A minibinder against a Chloroflexota ACT domain-containing protein

A tryptophan on a β-strand was the landmark of this site, offering its broad indole ring beside a stretch of aspartate, tyrosine, two threonines and arginine. The target was an ACT domain-containing protein from a Chloroflexota bacterium, and the binder was a 64-residue minibinder.

Target sequence: MATEFSVWLEDHPGTLADLAEAMAKNAVNILAIHATPCPKQGIVQFITNHPDAAMEALSDIGLDYTTRDVLLLTLTNEPGALARLARSLATAAININALYITMNGQIVLDVSDIHKAQEITMALGIR

Starting binder: MEIEVDAPSFYEALKAIFELARKYGAKVNQPSNNKFVLKRDGRPLFVVEIIAEKNGYKVKIEIL

This is the structural model for those sequences.
């Protein structure tokens, strides 16, 4: 399990840089990041190595944020590995709401039922 | 106890949730795109759901 942060940033140059600089100022690494552009307010979602320090950094710069639990998985990089995971989750009626990759190659997985998904990944031998 | 508030957009609904969180010194957990749990010191205070309607959004606030 890992903590995912969601922030809403204005869609203009420098807003992501401001976020990244605030994290660095507080000695927080962004391990994975995903940005979805939207008119006026884009959403940025990210994983950090120090969630409590990230919360302080966001508060210090006045950014509203939410958190959620996500799965952080190591998946063998070979044909069929993702397909087996995705099929097993689908068979269990678990939606994949988002999927992205950390800088060291792990899978971040936001799902409709995280506890059931975690049971399935453990049964598949996925860590 | 449950309170409902209308919002003209999803972002205005979010702003209402963040304003509520600031008022009670709470952090905002978002287990799904439309469901929020406001917590203070790990204790849940409110469960909030944003519901899409034909003419906007409804913000349902359950006080715990």
């Amino acid at each position: 399990m890992a903590t995912e942060f969601s922030v809403w940033l204005e869609d203009h140059p420098g807003t992501l840089a401001d976020l990244a600089e605030a994290m660095a100022k507080n000695a927080v690494n962004i391990l994975a990041i995903h940005a979805t552009p939207c008119p006026k307010q884009g959403i940025v979602q990210f994983i950090t190595n120090h969630p409590d320090a990230a919360m302080e950094a966001l508060s210090d710069i006045g950014l509203d944020y939410t958190t959620r639990d996500v799965l952080l998985l190591t998946l063998t990089n070979e044909p069929g590995a993702l397909a087996r995971l995705a099929r097993s989750l689908a068979t269990a009626a678990i939606n994949i709401n988002a999927l992205y990759i950390t800088m060291n190659g792990q899978i971040v997985l936001d799902v409709s039922d995280i506890h059931k998904a975690q049971e399935i990944t453990m049964a598949l031998g996925i860590r | 106890m449950e309170i409902e508030v209308d919002a003209p957009s999803f972002y205005e609904a979010l702003k209402a949730i963040f304003e509520l969180a600031r008022k009670y010194g709470a952090k905002v957990n978002q287990p799904s795109n439309n469901k929020f749990v406001l917590k203070r010191d790990g204790r849940p205070l409110f469960v909030v759901e944003i519901i899409a309607e034909k003419n906007g959004y409804k913000v349902k606030i359950e006080i715990l």

The structures and the direction of every binding change were computed, and none was checked by measurement.

At the start, the binder's first helix lay against target Trp8, Gln41 and Asp64 through Thr66, while its second strand made backbone hydrogen bonds with target Thr67. Every swap was made in the binder, on the best design so far, called the template.

1. Swapping phenylalanine 18 to leucine, asparagine 29 to lysine and glutamine 30 to methionine made a far poorer predicted binder than the template. Phe18, on the first helix, had rested against target Trp8, Asp64, Tyr65 and Thr66, while the two amide side chains had hydrogen-bonded to target Thr67 and Thr66. No reliable binding arrangement emerged, perhaps because the ring and the amides went together.

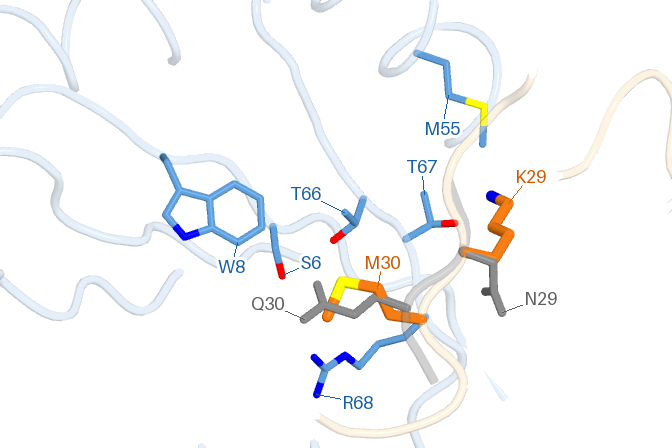
Glutamine 30 to methionine and asparagine 29 to lysine, overlaid on the earlier pose near target Thr66, Thr67 and Arg68, with old side chains gray, new ones orange and target residues blue. Each close-up shows one of several predicted models, with close polar atoms joined by dashes; some don't hold up in repeat predictions, and the text doesn't count them.

2. The design with methionine 1 to histidine and lysine 27 to histidine was predicted to bind more strongly than the template. On the second strand, Lys27 had leaned on target Met55; His27 instead lay against target Tyr65 and Thr67 and hydrogen-bonded to the latter. A compact polar ring plausibly suited that surface. Position 1 made no lasting contact either way, so His27 was the likelier contributor, though it was not tested alone. Both swaps were carried forward.

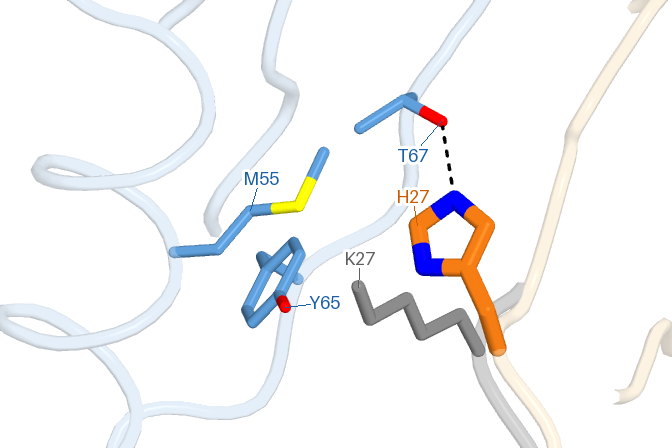
Lysine 27 to histidine, with target Met55, Tyr65 and Thr67.

3. With phenylalanine 18 to alanine, asparagine 33 to glycine and phenylalanine 36 to methionine included, the binder was expected to fall far short of the template. It settled differently, with Ala18 only grazing target Trp8 and Gln41, probably too small to replace the ring. Gly33 lost a faint loop contact with target Arg68, while Met36, on the third strand, still met target Thr66.

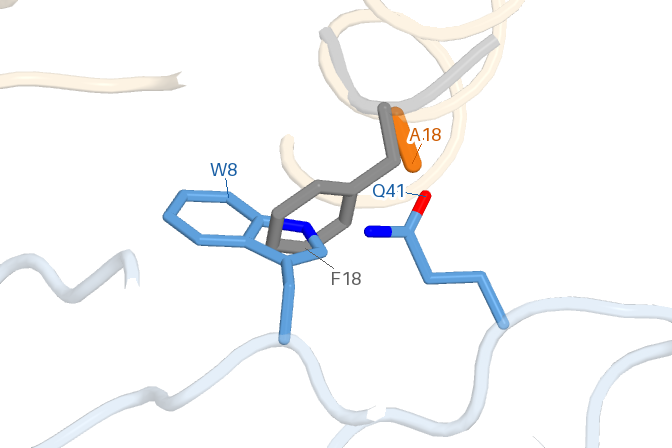
Phenylalanine 18 to alanine near target Trp8 and Gln41, with the old binder overlaid on the new pose.

4. Relative to the template, leucine 14 to glutamate and phenylalanine 18 to leucine made a much poorer binder in the prediction. Both original helix residues had covered target Trp8, and the variant could not be placed with confidence. A carboxylate beside the indole and a smaller neighbor may have spoiled this hydrophobic patch.

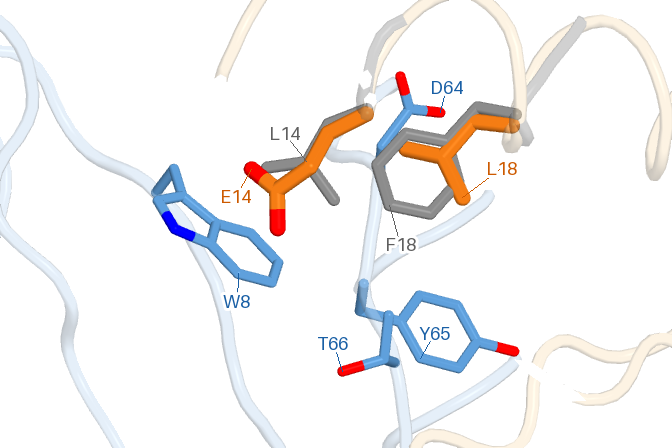
Phenylalanine 18 to leucine and leucine 14 to glutamate, overlaid on the earlier pose near target Trp8 and Tyr65.

5. For asparagine 29 to alanine, serine 32 to methionine and phenylalanine 36 to asparagine, computed binding was far weaker than the template's. The binder shifted, Ala29 lost the hydrogen bond to the target's Thr67 backbone, and Met32 gave up a light touch on target Arg68. Asn36 bonded to that backbone instead and still met target Thr66, but this apparently did not compensate.

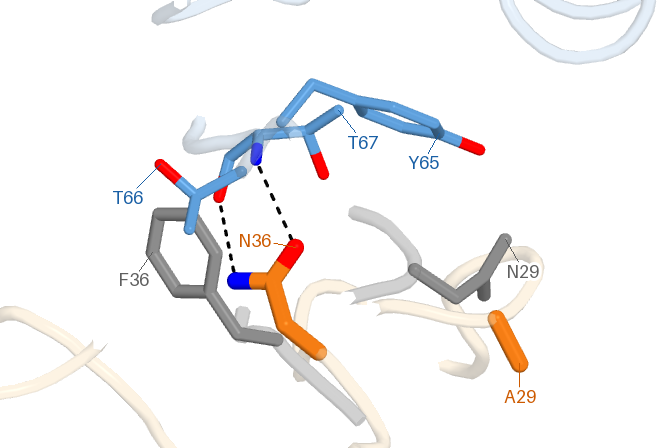
Phenylalanine 36 to asparagine and asparagine 29 to alanine near target Tyr65, Thr66 and Thr67, with the old binder overlaid on the new pose.

6. Carrying tyrosine 11 to glutamate, phenylalanine 18 to tyrosine and asparagine 29 to serine, the binder was predicted to trail the template badly. The swaps altered Tyr11's helix contact with target Gln41, added a hydroxyl to the ring beside target Trp8, and shortened the side chain reaching target Thr67. Without a trustworthy complex, their effects could not be traced.

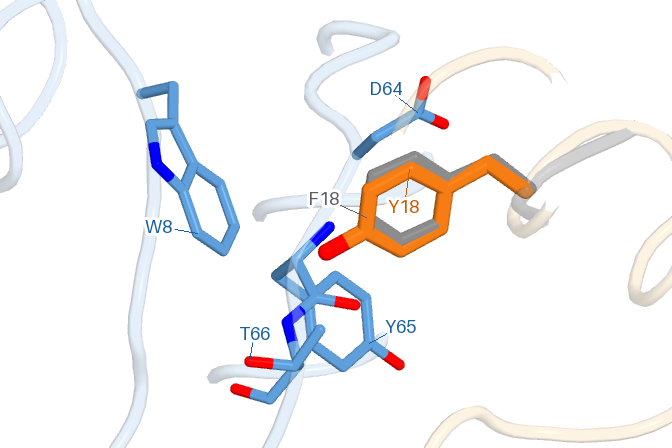
Phenylalanine 18 to tyrosine, overlaid on the earlier pose near target Trp8, Asp64, Tyr65 and Thr66.

7. Swapping arginine 22 to alanine, valine 28 to histidine and glutamine 30 to tryptophan gave a far poorer modelled binder than the template. Arg22, on the helix, had formed a salt bridge with target Asp64, which alanine could not make. Val28 and Gln30 had flanked target Thr66 and paired with the Thr67 backbone. Bulkier rings may have obstructed that pairing, but no dependable structure was available to show it.

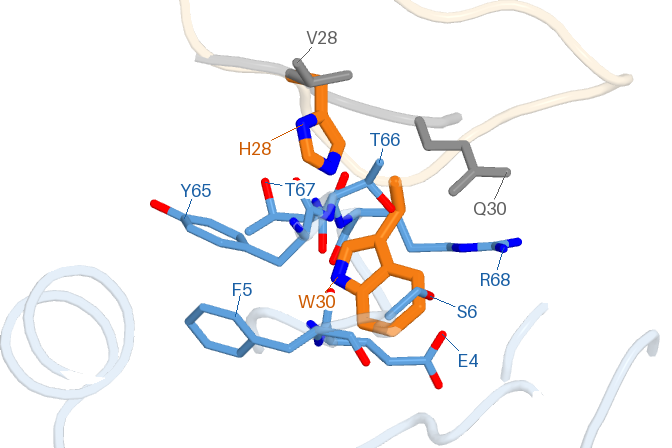
Glutamine 30 to tryptophan and valine 28 to histidine, overlaid on the earlier pose near target Thr66, Thr67 and Arg68.

8. The design with isoleucine 3 to threonine, tyrosine 11 to methionine and serine 32 to glutamine was computed to bind much less strongly than the template. In an altered pose, Met11 met target Ile43 and Gln45 rather than Gln41, and Gln32 brushed target Thr67. Position 3, on the first strand, stayed off the interface; a polar residue there might have unsettled the fold, though the contacts could not establish that.

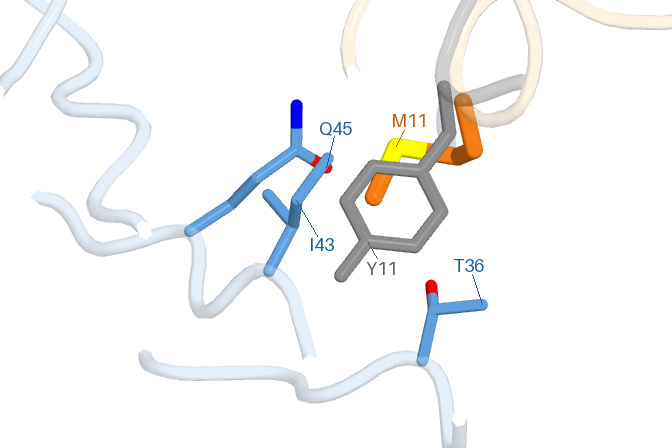
Tyrosine 11 to methionine near target Ile43 and Gln45, with the old binder overlaid on the new pose.

9. With tyrosine 11 to tryptophan and serine 32 to tyrosine, the binder was expected to underperform the template. Trp11 kept target Gln41 and added Trp8, while Tyr32 only skimmed target Arg68 and Ser112. The larger rings reached more of the target, so the contacts did not explain the loss.

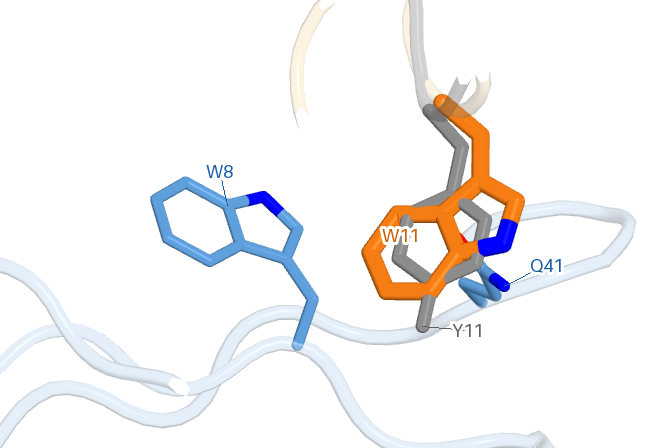
Tyrosine 11 to tryptophan, with target Trp8 and Gln41.

10. Relative to the template, histidine 1 to aspartate, valine 5 to isoleucine and arginine 43 to valine made a roughly equivalent predicted binder. These positions, at the amino terminus and on the first and fourth strands, had no persistent target contact before or after, which probably explained the indifference. The swaps were not kept.

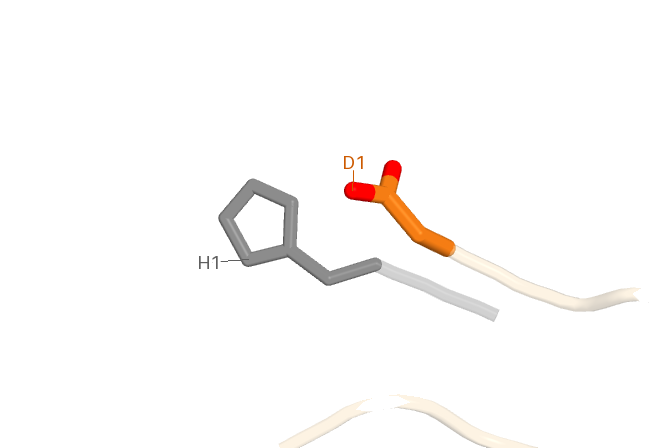
Histidine 1 to aspartate, with no target residue near enough to draw.

11. For tyrosine 11 to tryptophan with phenylalanine 18 to tyrosine, predicted binding was far weaker than the template's. The helix had used these positions to meet target Gln41 and the Trp8 patch, and now found no convincing placement. Design 9 had carried Trp11 with a milder loss, which suggested, without isolating it, that the hydroxyl at 18 was poorly accommodated.

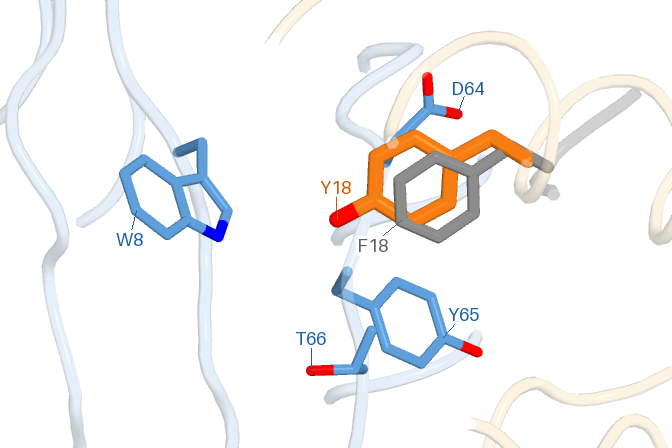
Phenylalanine 18 to tyrosine, with target Trp8, Asp64, Tyr65 and Thr66.

12. With phenylalanine 18 to lysine and asparagine 33 to glutamate included, the binder was predicted to lag far behind the template. The new charges might have complemented target Asp64 and Arg68, yet no credible complex resulted. Losing the ring against target Trp8 probably cost more than either pairing could repay.

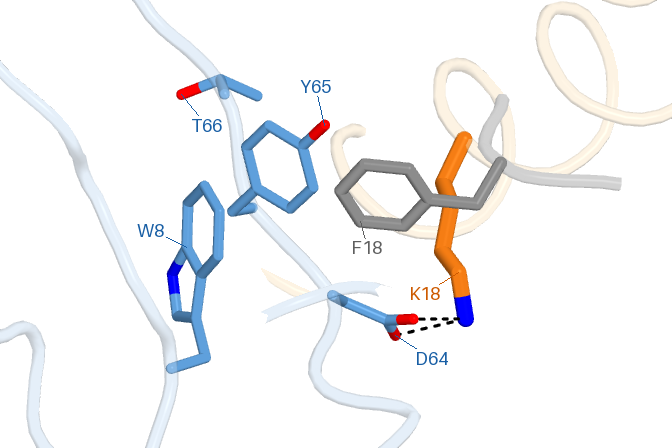
Phenylalanine 18 to lysine, with target Trp8, Asp64, Tyr65 and Thr66.

13. Swapping tyrosine 11 to methionine, serine 32 to aspartate and lysine 54 to glutamate made a better predicted binder than the template. Met11 rested on target Trp8 instead of Gln41. Where Ser32 had only grazed target Arg68, Asp32 hydrogen-bonded to target Asn97 and lay against Ser112. Binder Gln30 and Asn33 also gained hydrogen bonds to target Arg68, perhaps because the acidic loop settled well near that positive charge. Position 54, in another loop, stayed clear of the target. Met11 had also appeared in design 8, so the credit belonged to the combination, and all three swaps entered the template.

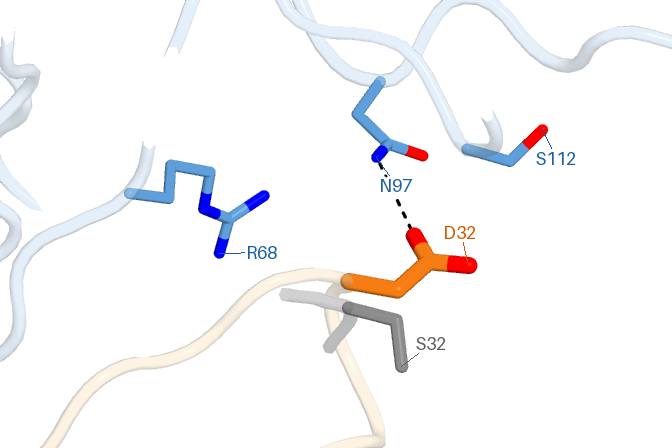
Serine 32 to aspartate, with target Arg68, Asn97 and Ser112.

14. The design with valine 28 to isoleucine, glutamine 30 to leucine and phenylalanine 36 to serine was modelled as binding far less strongly than the template. All three original residues had surrounded target Thr66, and leucine could not reproduce Gln30's side-chain hydrogen bonds to target Thr66 and Arg68. The variant's placement was uncertain, so disruption of this cluster remained an inference.

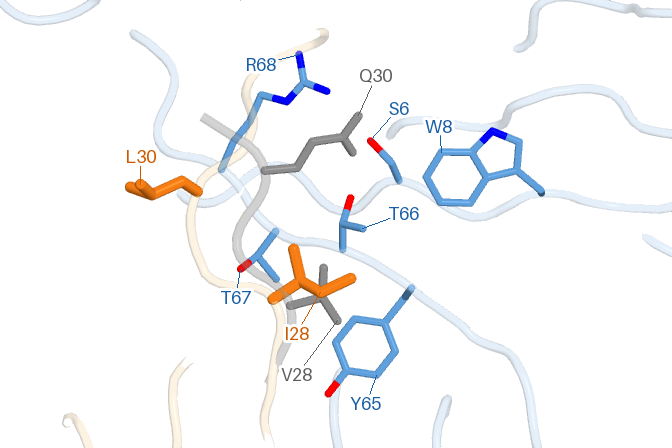
Glutamine 30 to leucine and valine 28 to isoleucine, overlaid on the earlier pose near target Thr66, Thr67 and Arg68.

15. Carrying asparagine 29 to histidine, aspartate 32 to proline and phenylalanine 36 to tryptophan, the binder was expected to underperform the template by a wide margin. The side chains that had bonded to target Thr67 and Asn97 were gone, and no clear binding mode appeared. Proline may also have constrained the loop, and tryptophan crowded target Thr66.

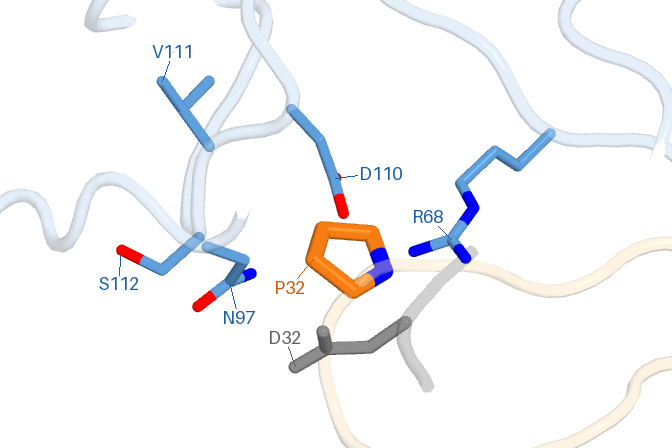
Aspartate 32 to proline, with target Arg68, Asn97 and Ser112.

16. Relative to the template, aspartate 32 to asparagine and phenylalanine 36 to leucine made a far poorer computed binder. Asn32 lost target Asn97 and Ser112 and merely brushed Arg68, while Leu36 scarcely reached target Thr66. Binder Gln30 and Asn33 also lost their recently gained bonds to target Arg68. The loop's network seemed to depend on the charge at 32, the ring at 36, or both.

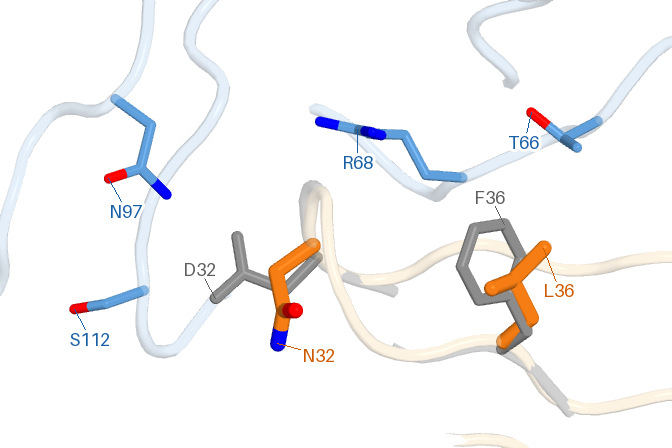
Aspartate 32 to asparagine and phenylalanine 36 to leucine, with target Thr66, Arg68, Asn97 and Ser112.

Design 13 was the best overall, with a confidently modelled interface and far better predicted binding than the start. It carried His1 and His27 from design 2, together with Met11, Asp32 and Glu54.

Final binder: HEIEVDAPSFMEALKAIFELARKYGAHVNQPDNNKFVLKRDGRPLFVVEIIAEENGYKVKIEIL

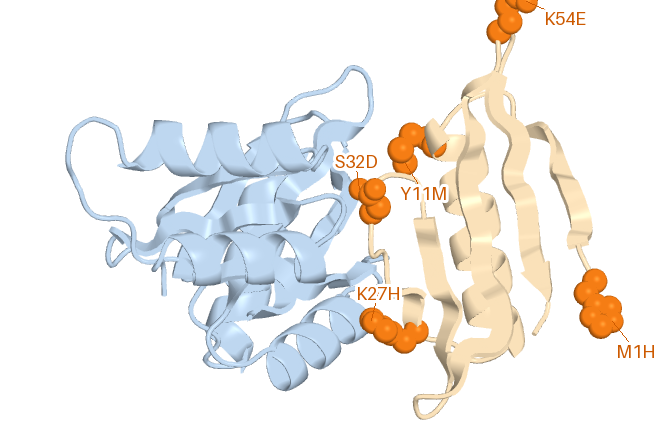
The whole final complex, with the target pale blue, the binder pale orange and side chains that differ from the start as orange spheres.

The predictions favored a hydrophobic helix face over target Trp8, built from binder Phe18, Leu14 and, in the final combination, Met11, with Arg22 pairing with target Asp64. Along the target's strand, they favored backbone bonds from binder Val28 and Gln30 to Thr67, reinforced by the polar side chains of His27 and Asn29, with the Phe36 ring against target Thr66. In the binder's loop, they favored an aspartate at 32 for target Asn97 and Ser112, and amides at 30 and 33 for target Arg68.

Swaps always came in groups, so these preferences were inferred rather than isolated. Still, every design that replaced binder Phe18, Val28, Asn29, Gln30 or Phe36 was predicted to bind far worse, and the predictions favored avoiding even conservative swaps at those positions.